Student: The target is a MIP18 family-like domain-containing protein, with this sequence: MVKEEDVWNALRDVVDPEIGANLVDLGLIYEVRVDNGKDVYVKMTLTVPGCPLMNVLPAQVEERLKQLDGVGKITVQLTFDPPWSPDRMSEELRKLYGW

The starting binder is a nanobody, numbered sequentially along its chain: EVQLVESGGGVVQPGGSLRLSCAASGFDIRYGAMYWYRQAAGIERELIASILGGGETYYVDSVKGRFTISRDNSENTMYLQMNSLRAEDTGLYYCARPKFPGSYPVDAGGEDNFYWGQGTLVTVSS

Predicted starting complex, target first:
């Protein structure tokens, strides 16, 4: 049985290779949902539209989520509405980046 | 409040070595990308080396195998080790940092989105 907490913890293993910080601390994950204890939905963004990582990071998220025991269907939705902003970064990461 | 200060430039003979430093303040150098550019007289600045926040490095072909980009997180400093220097390596060397997370290294015209140092001059002369 997959819990939302398991999904959030797994997403912290996925690192934006340009920034060097995980997707949760960056505030790139907009929504996590688990249906029927197995089917995982993640809505996420990137720091800019048209980023070279546009296909890479969603694929890395999917590959990481496939490793969850008992996971079923995985849907990773990329959106830029609302646009990402630095305010979505964790407070600690924002200070380290210089924002 | 972000500042970048290059040092380590000088005059060196062909085949020689120099190590450039880029001292950073206002941010933690572990996070985000950092770049080295160089500018020869009468030519646009060119990107020569990159280090990403995740640690991956990239080099243009003309310096690959001779130059090494690195960083020392405890000193908040990026380095460029330049070996086997050639006359064509002569120029003003700049370090750069994107102002925003996820900014991409620019070709000409996009440099307004970066913080720049003042540059350090490297002269390779026999």
């Amino acid at each position: 049985m997959v819990k939302e907490e398991d999904v959030w913890n797994a997403l912290r293993d996925v690192v934006d290779p340009e920034i060097g910080a995980n997707l949760v601390d960056l505030g790139l994950i907009y929504e996590v949902r688990v249906d029927n204890g197995k089917d995982v939905y993640v809505k996420m963004t990137l720091t800019v539209p048209g980023c070279p990582l546009m296909n890479v990071l969603p694929a890395q998220v999917e590959e990481r989520l496939k490793q969850l025991d008992g996971v079923g269907k995985i849907t990773v939705q990329l959106t830029f509405d609302p646009p990402w902003s630095p305010d979505r970064m964790s407070e600690e990461l924002r200070k380290l980046y210089g924002w | 409040e972000v500042q970048l200060v290059e040092s380590g430039g000088g005059v060196v003979q062909p085949g020689g070595s120099l190590r450039l430093s880029c001292a950073a303040s206002g941010f933690d150098i572990r996070y985000g990308a950092m770049y080295w550019y160089r500018q020869a007289a009468g030519i646009e600045r060119e990107l020569i080396a990159s280090i990403l926040g995740g640690g991956e490095t990239y080099y243009v072909d003309s310096v690959k195998g001779r130059f090494t980009i690195s960083r020392d997180n405890s000193e908040n400093t990026m380095y460029l080790q330049m070996n086997s220097l050639r006359a064509e390596d002569t120029g003003l060397y700049y370090c750069a940092r994107p102002k925003f997370p996820g900014s991409y290294p620019v070709d000409a015209g996009g440099e307004d989105n970066f913080y720049w140092g003042q540059g350090t001059l490297v002269t390779v002369s026999s």

Where do they meet?

Tutor: The binder's CDR1 and CDR2 loops form backbone hydrogen bonds with a target loop at P17, E18 and I19. CDR1 also rests against the target's helical L93 and L96, while CDR3 reaches target P52, W84, Y97 and W99. All structures and outcomes here are computed predictions, with no binding measurements behind them.

Student: The first trial makes G32→S and G53→S. Those glycines form backbone hydrogen bonds with target I19 and E18, respectively. What happens?

Tutor: The pair is predicted to destabilize the complex, and the binder can no longer be placed reliably. One or both positions may need glycine's small size or flexibility. The starting design remains the current lead.

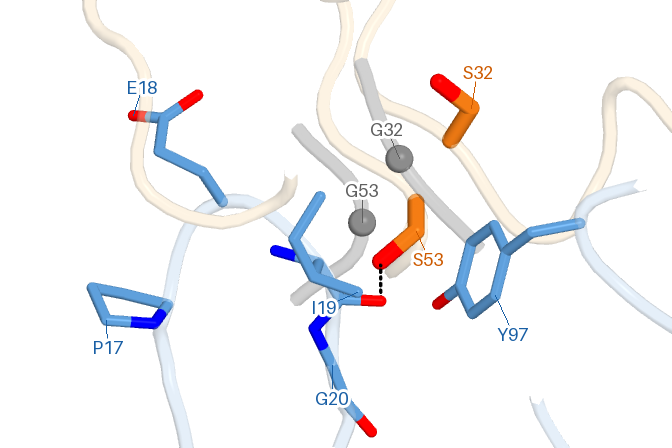
G32→S and G53→S beside target E18 and I19, with old side chains gray, new ones orange and target residues blue. Throughout, dashed lines are the polar contacts of just the one model drawn; the text follows the consensus of the predictions, so the two can differ.

Student: What about G54→Y, E56→Y and P98→L? G54 bonds to the backbone of target P17, E56 has no stable contact, and P98 grazes target Y97.

Tutor: This variant is expected to be a weaker binder. Its position is uncertain, so contacts cannot explain why, though the added bulk may be hard to accommodate.

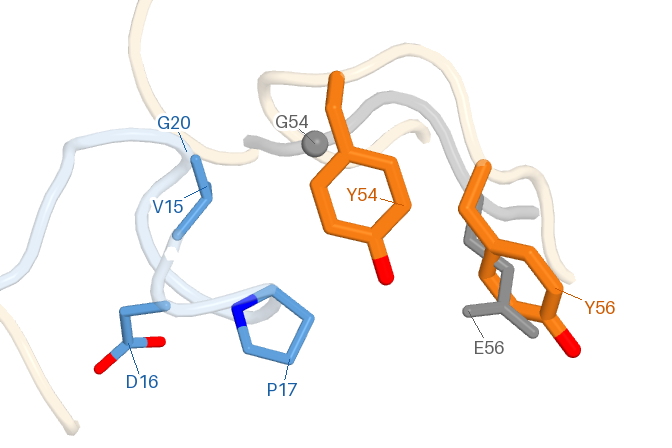
G54→Y and E56→Y near target V15, D16, P17 and G20.

Student: Next come D28→S and Y31→I. D28 touches target L96 and bonds to its backbone, while Y31 lies against target A21, L93 and L96.

Tutor: Together they are predicted to stabilize the complex, and both enter the current lead. S28 keeps the same contacts, and I31 trades target A21 for Y97. Elsewhere, binder Y104 gains target C51, while binder R97 loses target Y97. Isoleucine may fit the hydrophobic helix face better, but either mutation could be responsible.

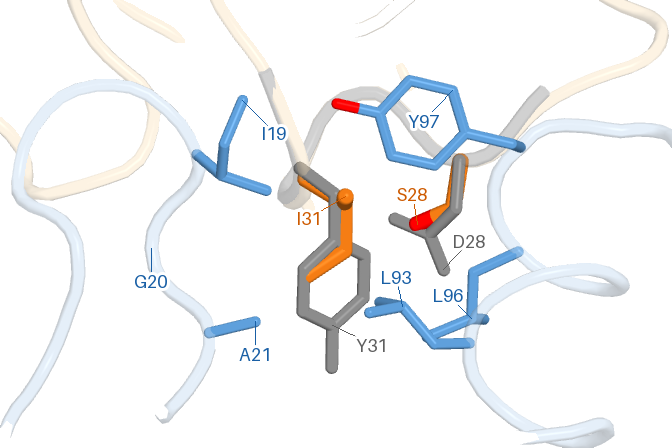
Y31→I and D28→S with target A21, L93, L96 and Y97.

Student: And L52→R, G53→W and P101→H? L52 and G53 both meet target E18, and P101 sits among target I19, T47, W84, Y97 and W99.

Tutor: A much weaker binder is expected, with no dependable docking arrangement. Tryptophan could crowd the backbone pairing, or histidine could fit poorly in proline's largely hydrophobic pocket.

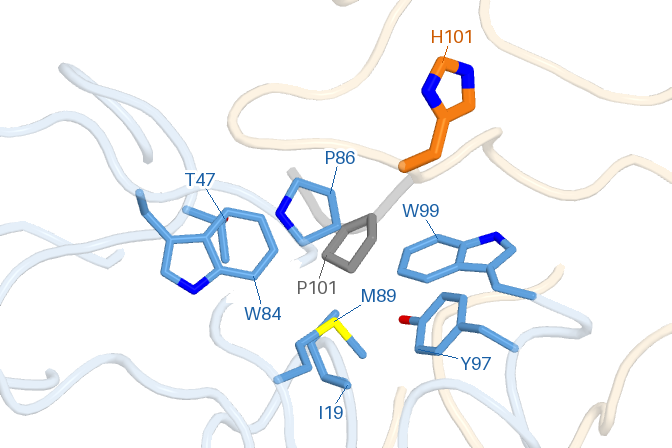
P101→H, overlaid on the earlier design's pose, among target I19, T47, W84, Y97 and W99.

Student: The next trial pairs S28→V with G54→D, at the positions bonded to the backbones of target L96 and P17.

Tutor: That is predicted to destabilize the complex. Both bonds survive, D54 adds packing against target P17, and binder R97 regains target Y97, so the contacts don't account for the loss. An aspartate near target D16 and E18 might be repelled.

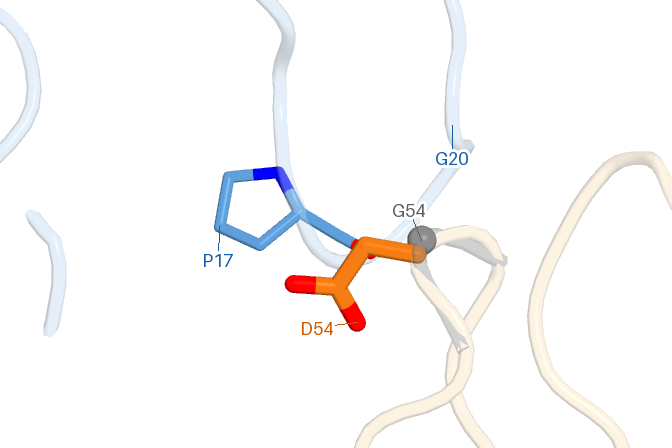
G54→D beside target P17 and G20.

Student: How about S28→A, Y104→S and A108→V? S28 meets target L96, Y104 touches target E18, C51 and P52, and A108 has no regular partner on the target.

Tutor: Predicted stability is essentially unchanged, so the current lead stays. A28 retains target L96, while neither S104 nor V108 holds a contact. Binder R97 and P98 gain hydrogen bonds to target Y97, which may offset the lost packing, or that packing may matter little.

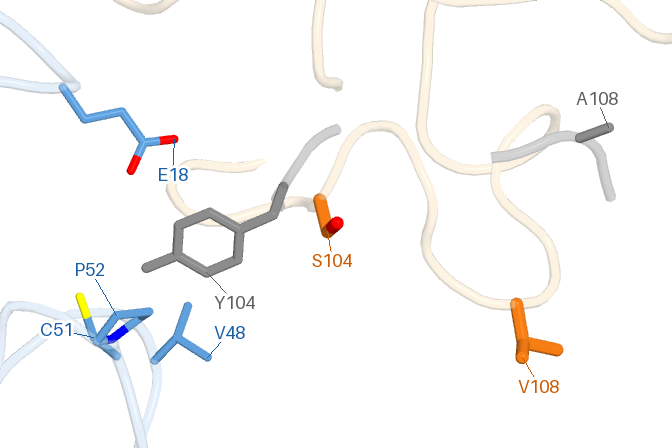
Y104→S and A108→V with target E18, V48, C51 and P52.

Student: What does L52→E do alone? The leucine lies against target E18.

Tutor: It is expected to make a weaker binder. E52 still touches target E18, probably bringing like charges together. Binder P101 also loses target T47, and binder Y104 loses target P52.

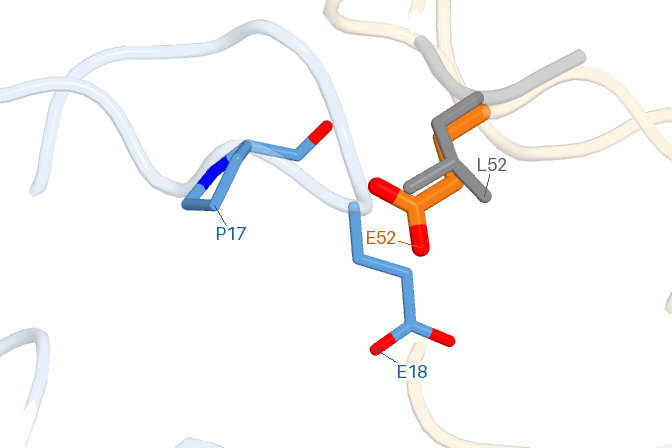
L52→E next to target P17 and E18.

Student: Now take S28→A, G54→A and S103→F. S28 contacts target L96, G54 bonds to target P17, and S103 only brushes target E18.

Tutor: These are predicted to stabilize the complex, and all three are carried forward. A28 keeps its contacts, A54 adds packing against target P17, and F103 lightly touches target E18 and V48. Binder R97 and P98 also gain hydrogen bonds to target Y97. A methyl group against a proline ring is a plausible benefit, though this trial doesn't isolate it.

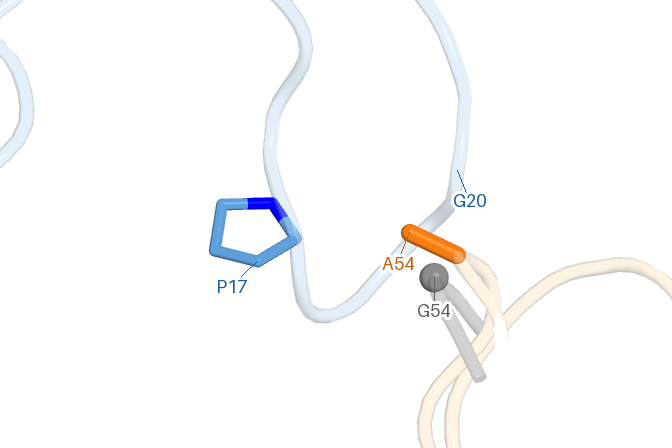
G54→A beside target P17 and G20.

Student: What of G32→D, L52→V and Y104→M? G32 bonds to target I19, L52 covers target P17 and E18, and Y104 meets target C51, P52 and L53.

Tutor: The combination is predicted to destabilize the complex severely, leaving its geometry unresolved. I would suspect D32, which adds bulk and negative charge near target E18, but the other mutations may contribute.

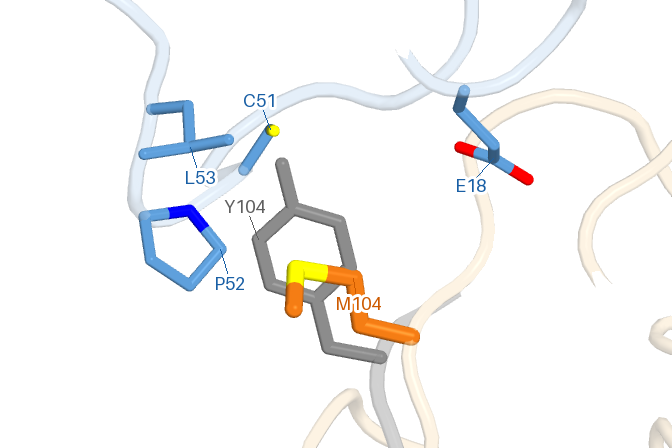
Y104→M, overlaid on the earlier design's pose, near target C51, P52 and L53.

Student: Suppose A54→G is the only mutation. The alanine has both packing and a backbone bond with target P17.

Tutor: The result is expected to be a weaker binder. Glycine keeps the bond but loses the packing, which suggests that the methyl group itself helps. A54 stays.

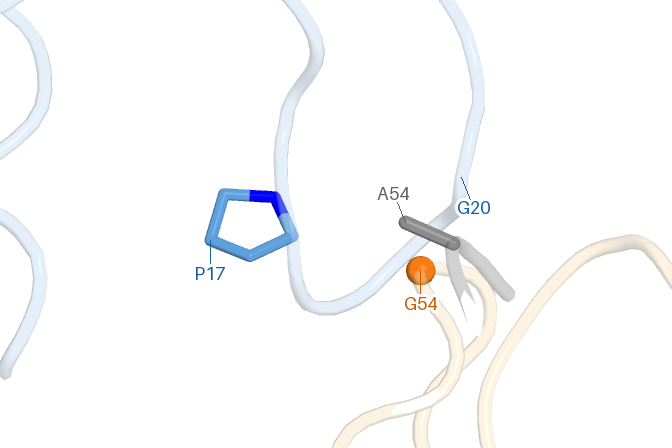
A54→G with target P17 and G20.

Student: And G102→Y? That glycine's backbone hydrogen-bonds to target E18.

Tutor: Tyrosine is predicted to destabilize the complex. The bond disappears, and the new residue only skims target E18, T47 and V48. Glycine probably permits a loop shape that presents the backbone for bonding.

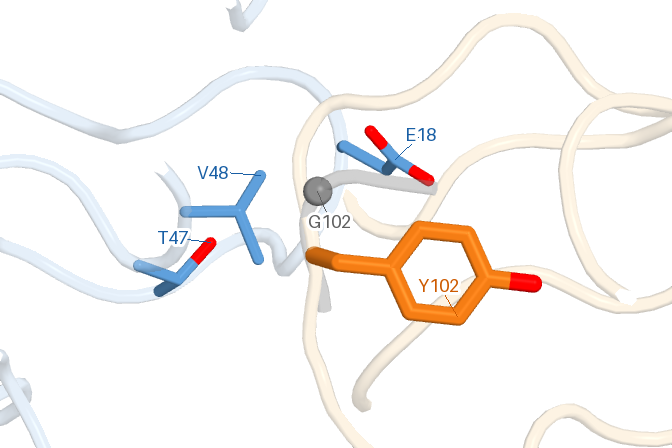
G102→Y near target E18, T47 and V48.

Student: Then there is P101→K. The proline nestles among target I19, T47, W84, Y97 and W99, and its backbone bonds to that T47.

Tutor: This mutation alone is expected to give a far weaker binder, with no trustworthy placement. Lysine would likely bury a charge in a mostly nonpolar pocket, and it removes proline's restraint on the loop.

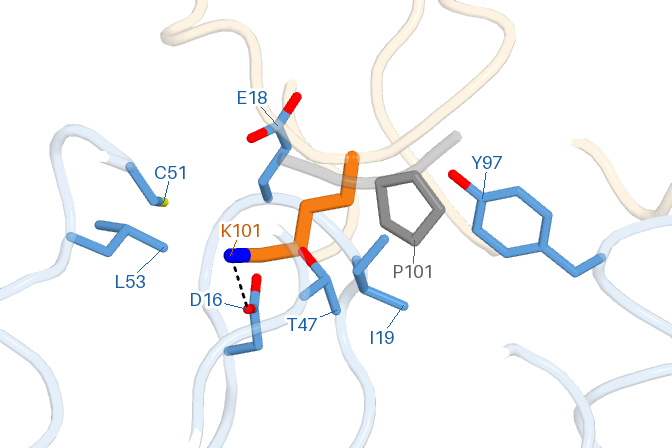
P101→K with target E18, I19, T47 and Y97.

Student: Another trial combines F27→V, G53→R and Y104→I. F27 grazes target L96, Y97 and G98, G53 bonds to target E18, and Y104 touches target C51, P52 and L53.

Tutor: They are predicted to destabilize the complex greatly, and no new contacts can be assigned. Every variant replacing binder G53 so far fares worse, consistent with a need for glycine, although each carries other mutations too.

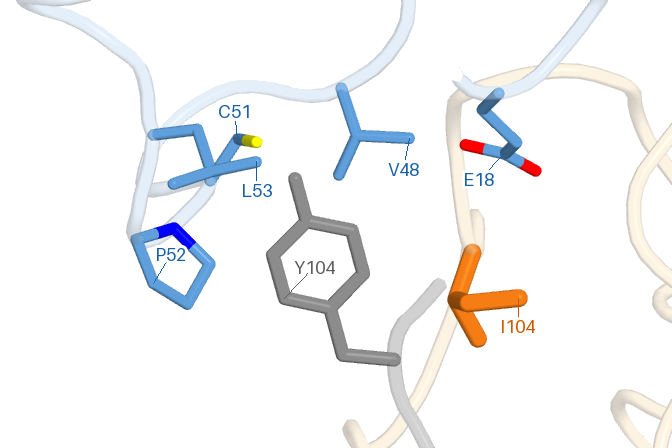
Y104→I, overlaid on the earlier design's pose, near target C51, P52 and L53.

Student: What about G110→D, at a CDR3 position with no lasting target contact?

Tutor: Predicted binding is about the same, and the mutation is not kept. D110 finds no steady partner either, presumably because it lies away from the interface.

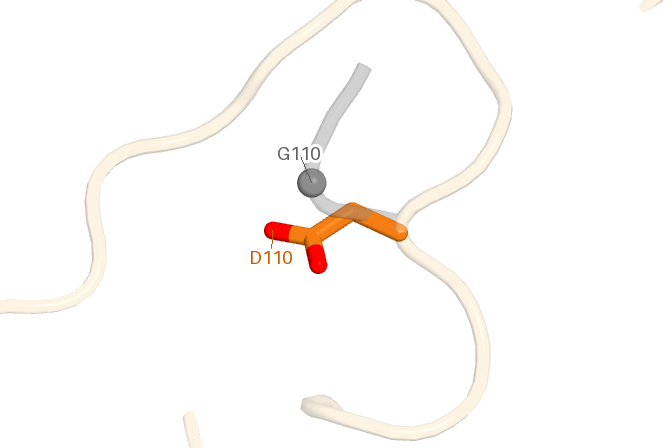
G110→D, with no target residue close enough to be drawn.

Student: Consider G26→D with R97→E. G26 brushes target G98, while binder R97 lies against target Y97 and bonds to its backbone.

Tutor: This is expected to be a much weaker binder, and it has no settled position. Arginine can donate a hydrogen bond to a backbone carbonyl, whereas glutamate's charged side chain cannot. That could explain the loss, though D26 may share the blame.

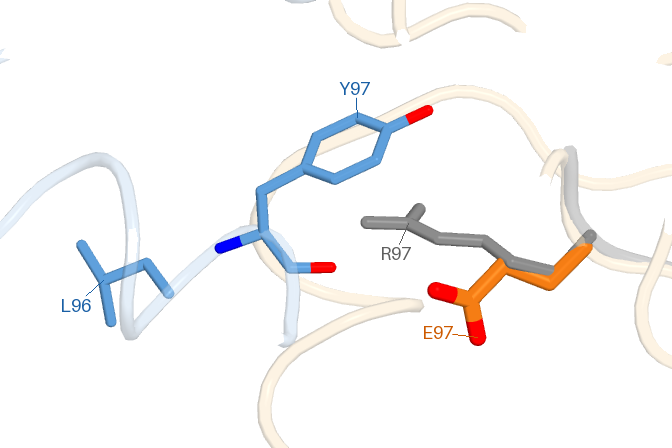
R97→E, overlaid on the earlier design's pose, beside target L96 and Y97.

Student: How do L52→V and A54→L fare? Both old residues touch target P17, and L52 also touches target E18.

Tutor: They are predicted to destabilize the complex. V52 loses target P17, while L54 keeps its backbone bond and spreads across target V15, P17 and G20. Valine may be too short or leucine too bulky, so touching more residues need not mean a better fit.

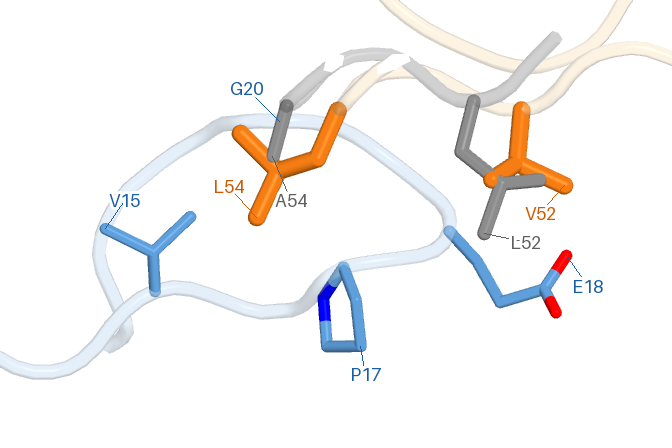
A54→L and L52→V with target V15, P17, E18 and G20.

Student: Next are L52→D, P98→E and F100→I. L52 covers target P17 and E18, P98's backbone bonds to target Y97, and F100 rests against target T47, V48, W84, P86 and W99.

Tutor: A far weaker binder is expected, too uncertainly docked to show contacts. Added acids may be repelled by target E18, and isoleucine may not cover the broad surface that phenylalanine does.

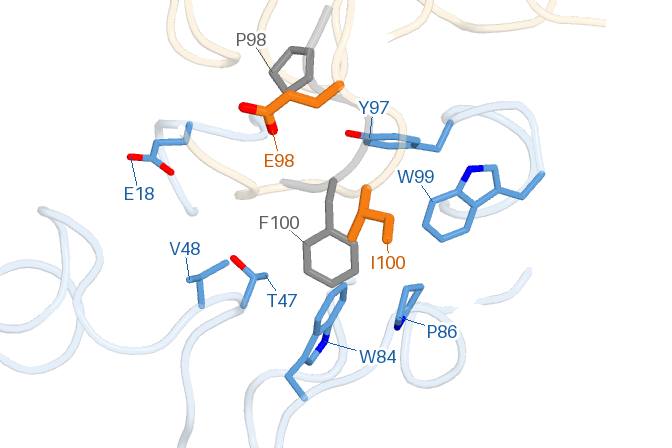
F100→I and P98→E with target E18, V48, W84, Y97 and W99.

Student: And P98→R alone, again replacing the proline whose backbone bonds to target Y97?

Tutor: It is predicted to stabilize the complex and joins the current lead. R98 keeps that bond, and binder A33 gains a backbone bond with target E18, although binder P101 loses target W84. Removing proline may let the loops adjust, and positive charge may suit the nearby target E18, but no salt bridge is evident. The leucine and glutamate tried here lack that charge, though both come with other mutations.

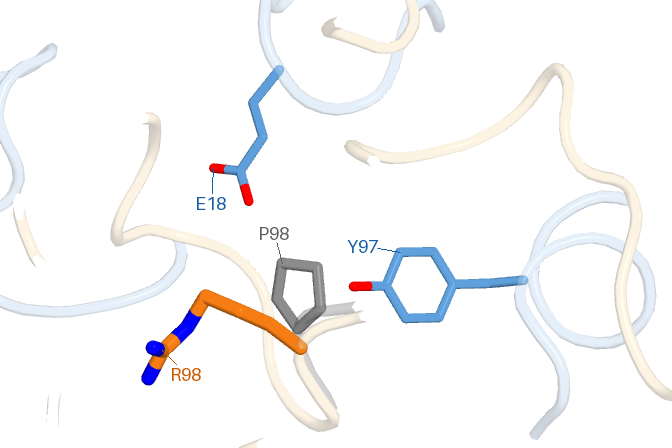
P98→R near target E18 and Y97.

Student: Which design comes out best overall?

Tutor: The one carrying D28→A, Y31→I, G54→A, P98→R and S103→F relative to the start. It is expected to be a much stronger binder than the starting design, with moderate confidence in its modelled interface. Its sequence is: EVQLVESGGGVVQPGGSLRLSCAASGFAIRIGAMYWYRQAAGIERELIASILGAGETYYVDSVKGRFTISRDNSENTMYLQMNSLRAEDTGLYYCARRKFPGFYPVDAGGEDNFYWGQGTLVTVSS

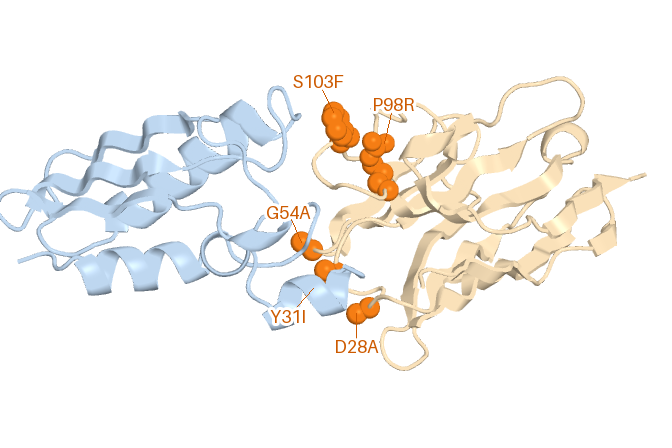
The whole final complex, with the target pale blue, the binder pale orange and side chains that differ from the start as orange spheres.

Student: So what does this target want from a binder?

Tutor: The predictions favor close backbone pairing with the target's P17 to I19 loop, through small binder residues: G32, A33, G53 and A54. Alanine does better than glycine at 54, and glycine better than tyrosine at 102, where the backbone bonds to target E18.

Around that pairing, they favor hydrophobic packing: binder I31 on the target helix, L52 over target P17 and E18, F100 against target V48, W84 and P86, and especially P101 among target I19, Y97 and W99. Arginine is favored at binder 98 and probably at 97, both positions that hydrogen-bond to target Y97. Binder positions 28, 104, 108 and 110 appear more tolerant.

The predictions argue most directly against lysine in place of binder P101 and an acid at binder 52. Larger residues at binder 32, 53 and 54, and acids at 97 or 98, also look unfavorable, though that evidence comes only from combined mutations.